An exposed β-sheet poses an awkward chemical problem: a binder has to cover aromatic side chains, satisfy any backbone groups it takes out of water, and accommodate the charges around the rim. The site on this target, a DUF1292 domain-containing protein (possibly a single domain of it), was largely made of strands, flanked by loops and by helical glutamates. The binder was a nanobody.

Target sequence: MTVSIMDAAMTYTKEDGYVGKVQFSVEGHAHEYEITLHSKRGTDWGYGLFFLNESGKEEQLEQVEDELEENDELFDQLVQAAKDKLAP

Starting nanobody: EVQLVESGGGLVKPGGSLRLSCAASGFTFDDYWMAWFRQAPGKEREFVSAIYGDEVPYYADSVKGRFTISRDNAKNSLYLQMNSLRAEDTAVYYCARTDRTGSFTSARNYDYWGQGTLVTVSS

The predicted pose of the binder on its target:
């Protein structure tokens, strides 16, 4: 699965922990995605996957979710893209 | 020992409002992702909203701006305020919990489920 990162951001507060967002496209997919990332300590991550603008094919969204669960390198790439935007 | 019990469902006209409740027991409520999912007849279970602790809530695009998720840690209760209801919102609504890392929008990531409460939006 070929993914292109379009934008990324992350913030940290004591109350919220780490809250990140990455907007990306997937080659061959009809619509773009946004992943939201949450971690209290920065080590264990919860995430939500959404269509960025318009709802696309649910089957394609499910394919991306399956890839994120199975492909640790892809998931770590998205997490790192967001972490790179974290202010010191 | 873990129990989730939904309530507040019913029949309502388009444009109306309902407030769903989920009473939780058997665990420390504020340590878990809590979510609402719904299932219309003949469809798969669909993500509606999720929240962790008192943090930022998340909503499916189809309900954003109309539904509000909230929680009351003192009462171990999760809520879903549903406004501007549409016929498409007709479904059984489920409360769910997970302590796993992973997708909070994926139903398979949730390990405990309530029995559901039926919401019917009809003229």
């Amino acid at each position: 699965m070929t993914v292109s990162i379009m934008d990324a951001a992350m913030t940290y507060t004591k109350e919220d922990g780490y809250v990140g967002k990455v907007q990306f496209s997937v080659e061959g997919h009809a619509h773009e995605y946004e992943i939201t990332l949450h971690s209290k300590r920065g080590t264990d991550w919860g995430y939500g996957l959404f269509f960025l603008n318009e709802s696309g094919k649910e089957e394609q969204l499910e394919q991306v979710e399956d890839e994120l669960e199975e492909n640790d390198e892809l998931f770590d790439q998205l997490v790192q893209a967001a972490k790179d935007k974290l202010a010191p | 020992e873990v129990q989730l019990v939904e309530s507040g469902g019913g029949l309502v006209k388009p444009g109306g409002s309902l407030r769903l409740s989920c009473a939780a027991s058997g665990f420390t409520f504020d340590d878990y992702w809590m979510a609402w999912f719904r299932q219309a007849p003949g469809k798969e279970r669909e993500f509606v909203s999720a929240i962790y602790g008192d943090e930022v809530p998340y909503y499916a695009d189809s309900v954003k701006g109309r539904f509000t998720i909230s929680r009351d840690n003192a009462k171990n209760s999760l809520y879903l305020q549903m406004n501007s209801l549409r016929a498409e919102d007709t479904a059984v609504y489920y409360c769910a919990r997970t302590d796993r890392t992973g997708s909070f929008t994926s139903a398979r990531n949730y390990d405990y489920w309530g029995q559901g409460t039926l919401v019917t939006v009809s003229s």

All structures and outcomes here were computed rather than measured, so every statement about binding is a prediction from a modeled interface. Residues are numbered sequentially along each chain, not by an antibody scheme.

At the start, the binder's CDR3 lay along target residues D44 to F50 and reached E65, D66 and E69. Binder W33 in CDR1 and Y58 in CDR2 both met target H38, and Y58 also covered target T36 and F50.

## Candidate 1: G102W

The first edit put tryptophan in place of CDR3 residue G102, whose backbone hydrogen-bonded to the backbones of target W45 and Y47. It was predicted to be deleterious, and the starting design was retained. The candidate could not be placed reliably on the target. Backbone pairing brings two chains very close, so there may have been no room for an indole.

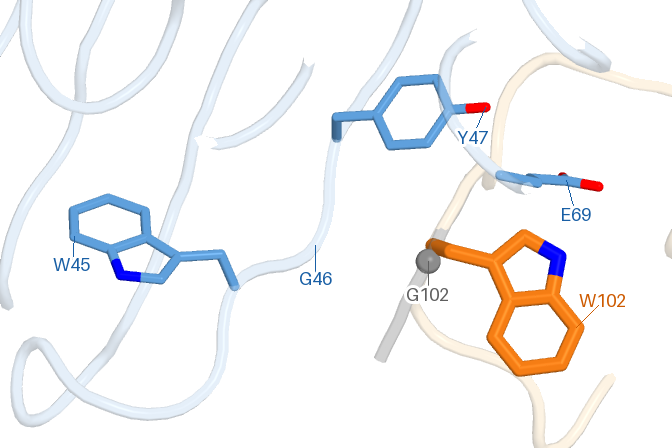
G102W near target W45, G46, Y47 and E69, with the old side chain in gray, the new one in orange and target residues in blue. Here and below, any dashes link polar atoms that lie close in one sampled model; the text goes by what most predictions agree on, which may be fewer bonds.

## Candidate 2: Y52W

Y52 in CDR2 had no consistent contact with the target. Changing it to tryptophan gave a predicted gain, and this became the best design so far. W52 rested against target H38 and S39 and hydrogen-bonded to the backbone of target D16, while binder F104 also picked up H38. The larger ring probably spanned a gap that tyrosine could not, with its NH available as a donor.

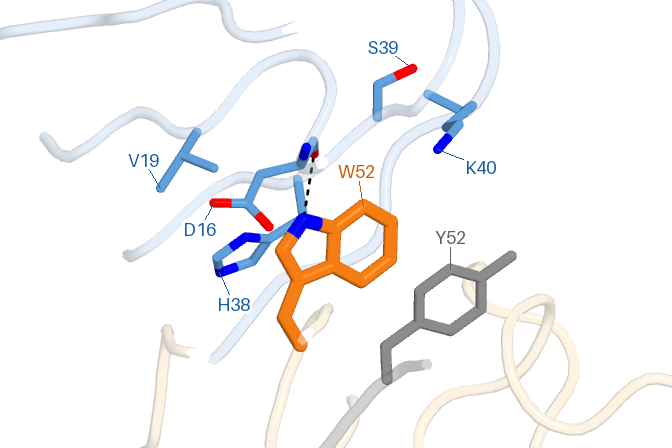
Y52W with target D16, V19, H38, S39 and K40.

## Candidate 3: G102W

With W52 in place, tryptophan was again substituted for G102, which still paired with the backbones of target W45 and Y47. The predicted effect was negative, and the edit was dropped. No dependable binding geometry emerged, suggesting that the CDR2 change had not eased the constraint on CDR3.

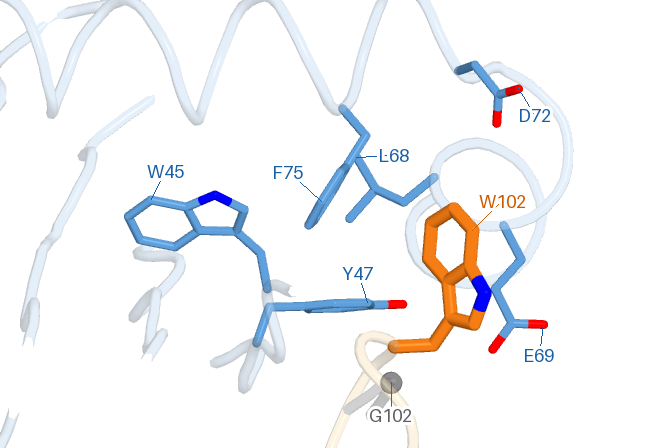
G102W among target W45, Y47, L68, E69, D72 and F75.

## Candidate 4: W52D

Aspartate replaced binder W52, the ring that touched target H38 and S39 and bonded to the D16 backbone. The result was a predicted loss, so tryptophan stayed. The model gave no trustworthy pose. A short carboxylate would presumably give up the ring's packing and bring negative charge toward target D16.

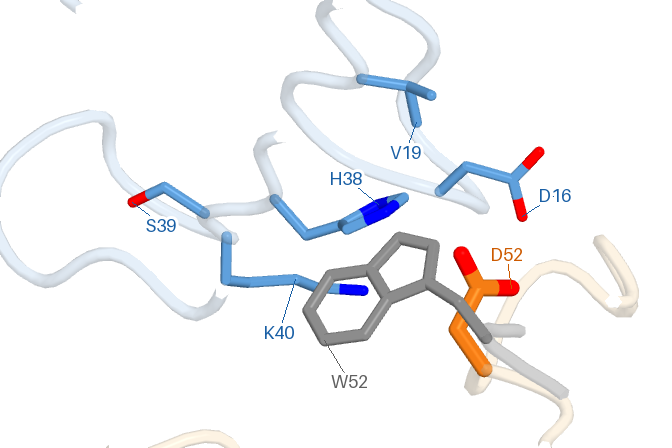
W52D laid onto the earlier design's pose, with target D16, V19, H38, S39 and K40.

## Candidate 5: S103L

In CDR3, S103 lay against target Y47 and was changed to leucine. This was predicted to be beneficial and was carried forward alongside W52. L103 contacted both Y47 and E65 of the target; elsewhere, binder V56 gained a contact with target H38 and binder F104 lost one. Leucine likely filled the space between the tyrosine ring and the glutamate's methylene groups, since even a charged residue offers some nonpolar surface.

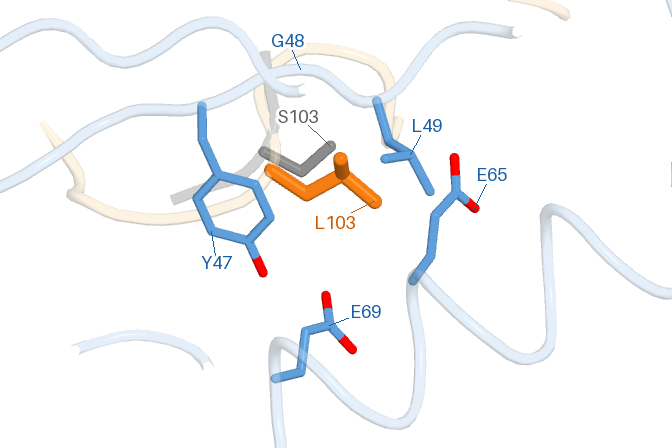
S103L beside target Y47, G48, L49, E65 and E69.

## Candidate 6: L103H

Binder L103, seated against target Y47 and E65, was exchanged for histidine. The predicted loss was large, and leucine was kept. H103 retained both neighbors and even hydrogen-bonded to E65. Binder R100 gained a backbone bond to target G46, while binder V56 lost target H38. These contacts do not readily explain so large a drop, though removing water from a polar ring may have cost more than the new bonds repaid.

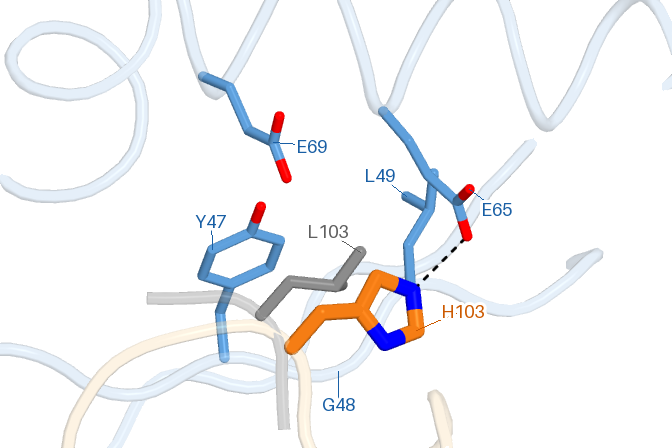
L103H with target Y47, G48, L49, E65 and E69.

## Candidate 7: F104W

F104 in CDR3 covered target Y47, G48 and F50 and paired with the Y47 backbone. Enlarging it to tryptophan was predicted to be deleterious, leaving the best design so far unchanged. W104 kept those interactions, reached target H38 and G46, and added a hydrogen bond to the Y47 backbone. The loss is therefore not evident from the contacts. Perhaps phenylalanine already fitted the space over G48, and the larger ring introduced strain.

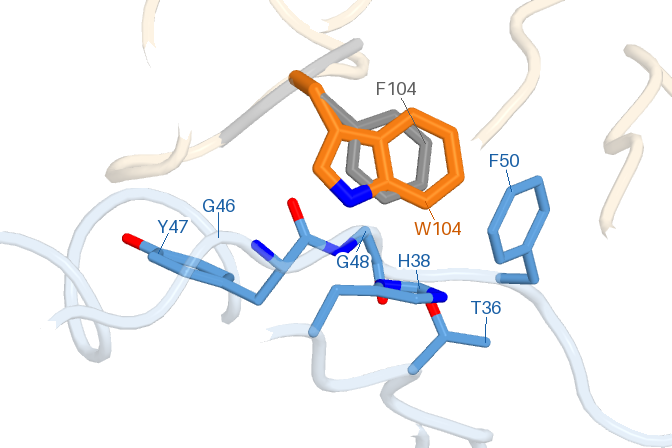
F104W with target T36, H38, G46, Y47, G48 and F50.

## Candidate 8: W52R

Arginine was tried in place of binder W52, which by now touched target H38, S39 and K40 as well as bonding to the D16 backbone. The predicted effect was negative, and the edit was discarded. R52 found no lasting partner, and the interface shifted. Binder Y58 and F104 lost target F50, and binder V56 lost target H38, with binder F47 and E55 respectively taking up those partners. Binder E44 also approached the like-charged target E62. Together with the aspartate result, this suggested that position 52 suited a broad, uncharged ring.

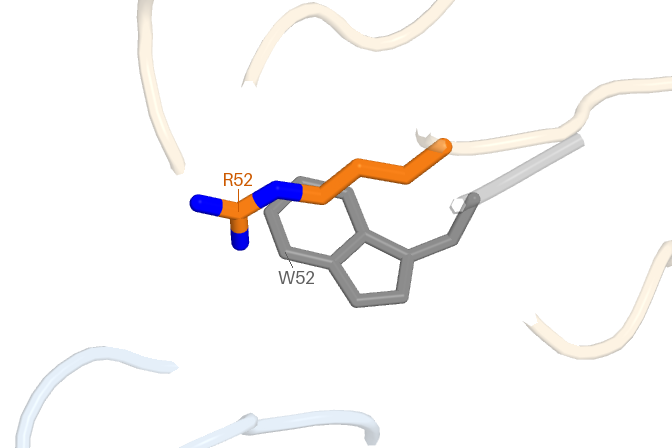
W52R with the old binder laid onto the new pose, where no target residue was close enough to draw.

## Candidate 9: W33S

W33 in CDR1, which leaned on target H38, was cut back to serine. A predicted loss followed, so W33 remained. Serine made no stable target contact, binder W52 lost its bond to the target D16 backbone, and binder E55 sat close to that same acidic residue. W33 may thus have both covered the histidine and helped position CDR2.

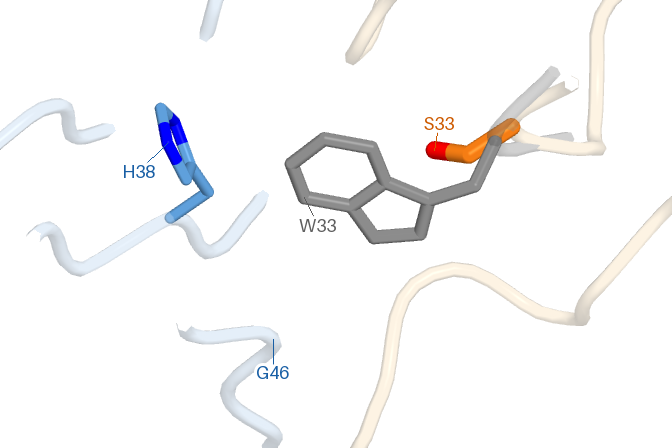
W33S near target H38 and G46.

## Candidate 10: L103V

Valine took the place of binder L103 at its contact with target Y47 and E65. This was predicted to be strongly deleterious and was not kept. The complex had no convincing pose. Hydrophobicity alone was apparently insufficient: valine is shorter and branches next to the backbone, where it could disturb the pairing made by the residues on either side.

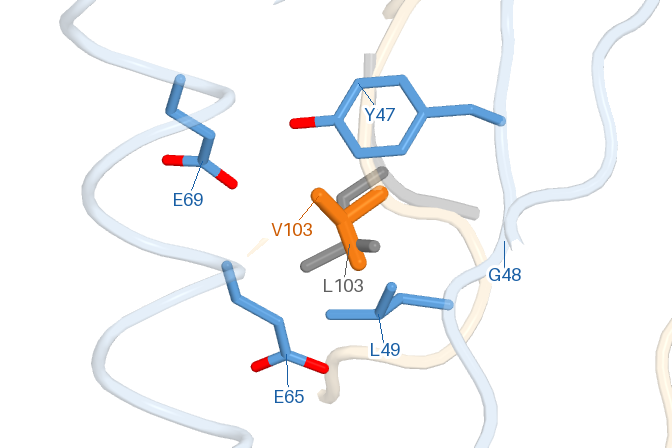
L103V beside target Y47, G48, L49, E65 and E69.

## Candidate 11: L103R

The same leucine, still against target Y47 and E65, was next changed to arginine. The predicted effect was strongly negative, and L103 stayed. Nearby target glutamates might have offered a salt bridge, but the binder could not be positioned with confidence. Taken with serine, histidine and valine, the result pointed to a need for both leucine's shape and its nonpolar character.

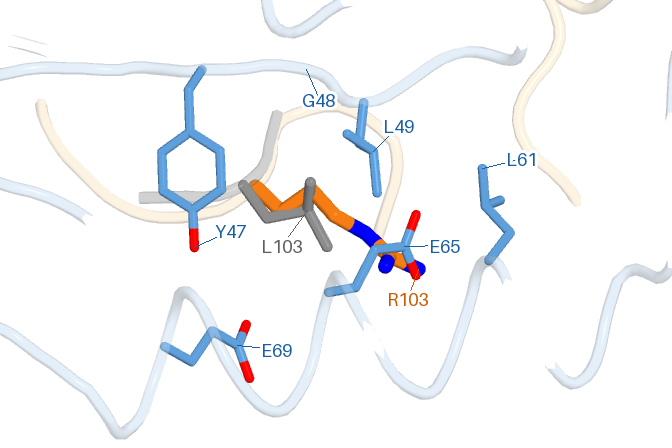
L103R laid onto the earlier design's pose, with target Y47, G48, L49, L61, E65 and E69.

## Candidate 12: D54R

D54 in CDR2 hydrogen-bonded through its backbone to target D16. Reversing its charge with arginine was predicted to be neutral, so aspartate was retained. R54 formed a salt bridge with target E15 instead, and binder framework residue F47 met target F50. An exposed ion pair competes with water, which may be why the exchange brought no net advantage.

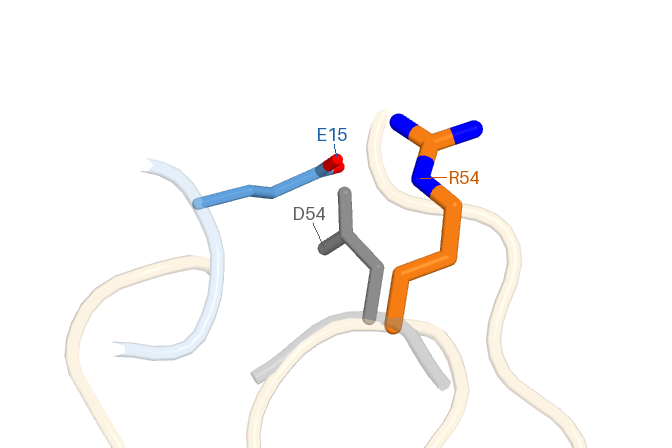
D54R with target E15.

## Candidate 13: G102W

Tryptophan was now substituted for binder G102 in the design carrying W52 and L103, where the glycine still bonded to the backbones of target W45 and Y47. A large predicted loss ruled it out. Once more there was no reliable pose, consistent with a steric or conformational restriction that persisted as the surrounding sequence changed.

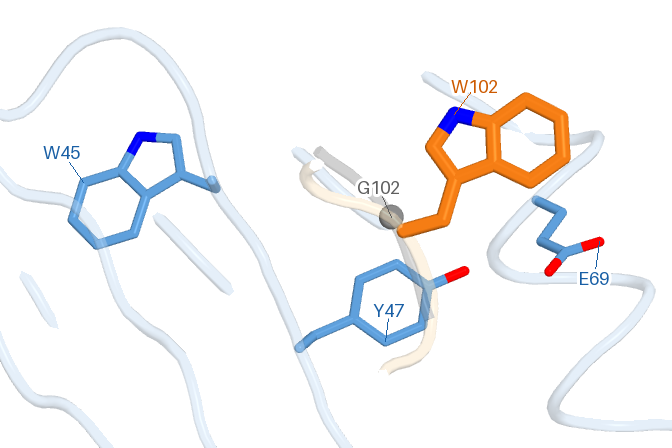
G102W near target W45, Y47 and E69.

## Candidate 14: T101Y

T101 in CDR3 touched target loop residues D44 and W45. Its replacement by tyrosine had a positive predicted effect, making this the best design so far. Y101 held those contacts and extended to target G46, although binder E55 came near the like charge of target D16. The ring probably covered more of the loop than threonine had, at a position with room for it.

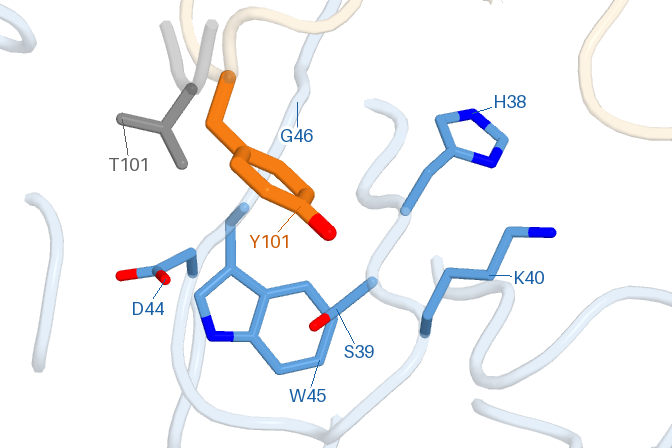
T101Y with target H38, S39, K40, D44, W45 and G46.

## Candidate 15: D54S

Binder D54, which at this stage only grazed target D16, was changed to serine. Predicted binding was essentially unchanged, and the edit was not adopted. S54 made a backbone hydrogen bond to target D16, and binder E55 no longer sat close to that residue. With arginine also neutral, the side chain at position 54 seemed to matter little.

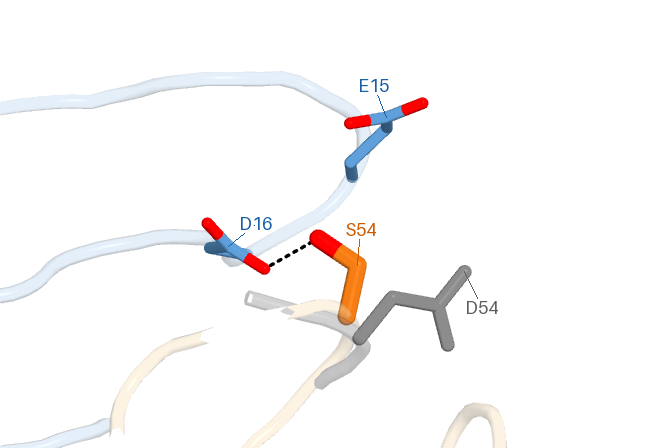
D54S beside target E15 and D16.

## Candidate 16: G102H

Histidine was introduced at binder G102, the backbone partner of target W45 and Y47. It was predicted to be highly deleterious, and glycine was kept. H102 preserved the bond to Y47 but lost the one to W45, while binder L103 gained contact with target G48. A bulky side chain here likely pushed the paired backbones out of alignment, which would also fit the tryptophan results.

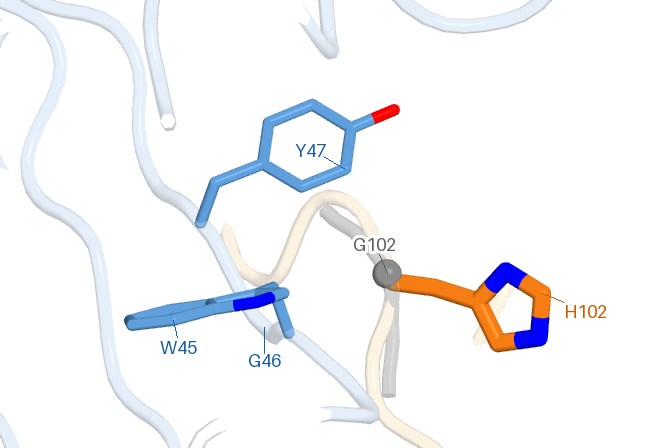
G102H with target W45, G46 and Y47.

## Candidate 17: V56Y

V56 in CDR2, then resting on target D16 and V19, became tyrosine. The edit brought a predicted gain and joined the best design so far. Y56 kept both contacts, added target H38 and hydrogen-bonded to D16, although binder Y101 lost target G46. Tyrosine plausibly suited this mixed patch by offering a ring to the valine and histidine and a hydroxyl to the aspartate.

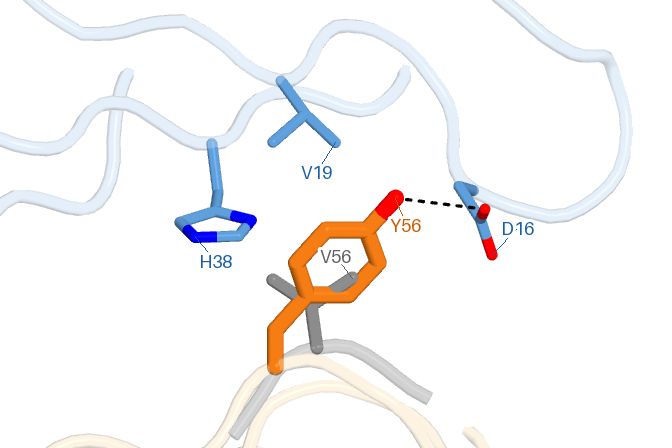
V56Y with target D16, V19 and H38.

## Candidate 18: F29D

F29 in CDR1, which had no persistent target contact, was replaced by aspartate. This was predicted to be beneficial and was kept. D29 did not engage the target either, but nearby binder D31 now lay against target K40 and formed a salt bridge with it. The effect was presumably indirect, perhaps through a change in the shape of CDR1.

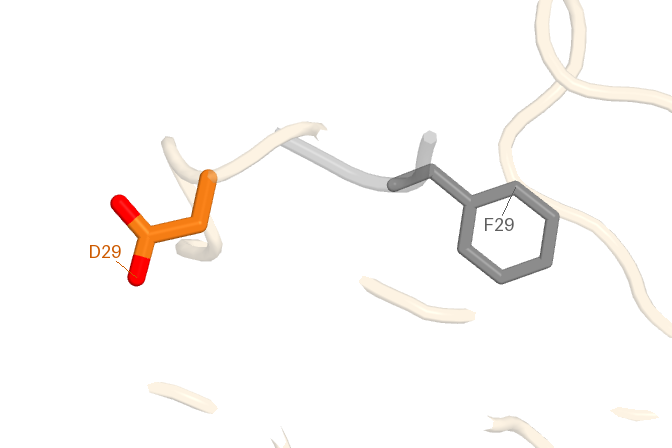
F29D with the old binder laid onto the new pose and no target residue near enough to be shown.

## The final design and what the target favored

The best design overall carried F29D+Y52W+V56Y+T101Y+S103L. It showed a large predicted gain over the start, and its interface was modeled with confidence.

Final nanobody: EVQLVESGGGLVKPGGSLRLSCAASGFTDDDYWMAWFRQAPGKEREFVSAIWGDEYPYYADSVKGRFTISRDNAKNSLYLQMNSLRAEDTAVYYCARTDRYGLFTSARNYDYWGQGTLVTVSS

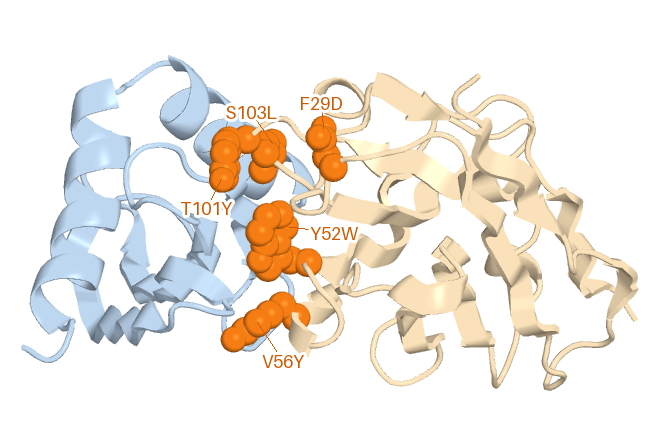
The whole final complex, with the target in pale blue, the binder in pale orange and side chains that differ from the start as orange spheres.

The predictions favored a CDR3 that paired its backbone with target W45 and Y47 through G102 and F104. Around that pairing, they preferred tyrosine at 101 against the target's D44 and W45, leucine at 103 against its Y47 and E65, and phenylalanine at 104 over its G48 and F50. They also favored an aromatic cluster around target H38, made of binder W33, W52, Y56 and the unedited Y58, with Y56 also bonding to target D16. At the rim, aspartate was preferred to phenylalanine at binder position 29, and the final model had salt bridges from binder D31 to target K40 and from binder R108 to target E69. Binder position 54 tolerated both substitutions tried.

The binder changes that the predictions disfavored were bulk at 102, a polar, charged or β-branched residue at 103, a larger ring at 104, a charge of either sign at 52, and loss of the ring at 33. Extra hydrogen bonds or salt bridges did not by themselves improve predicted binding, which favored well-fitted, uncharged side chains around an undisturbed backbone pairing.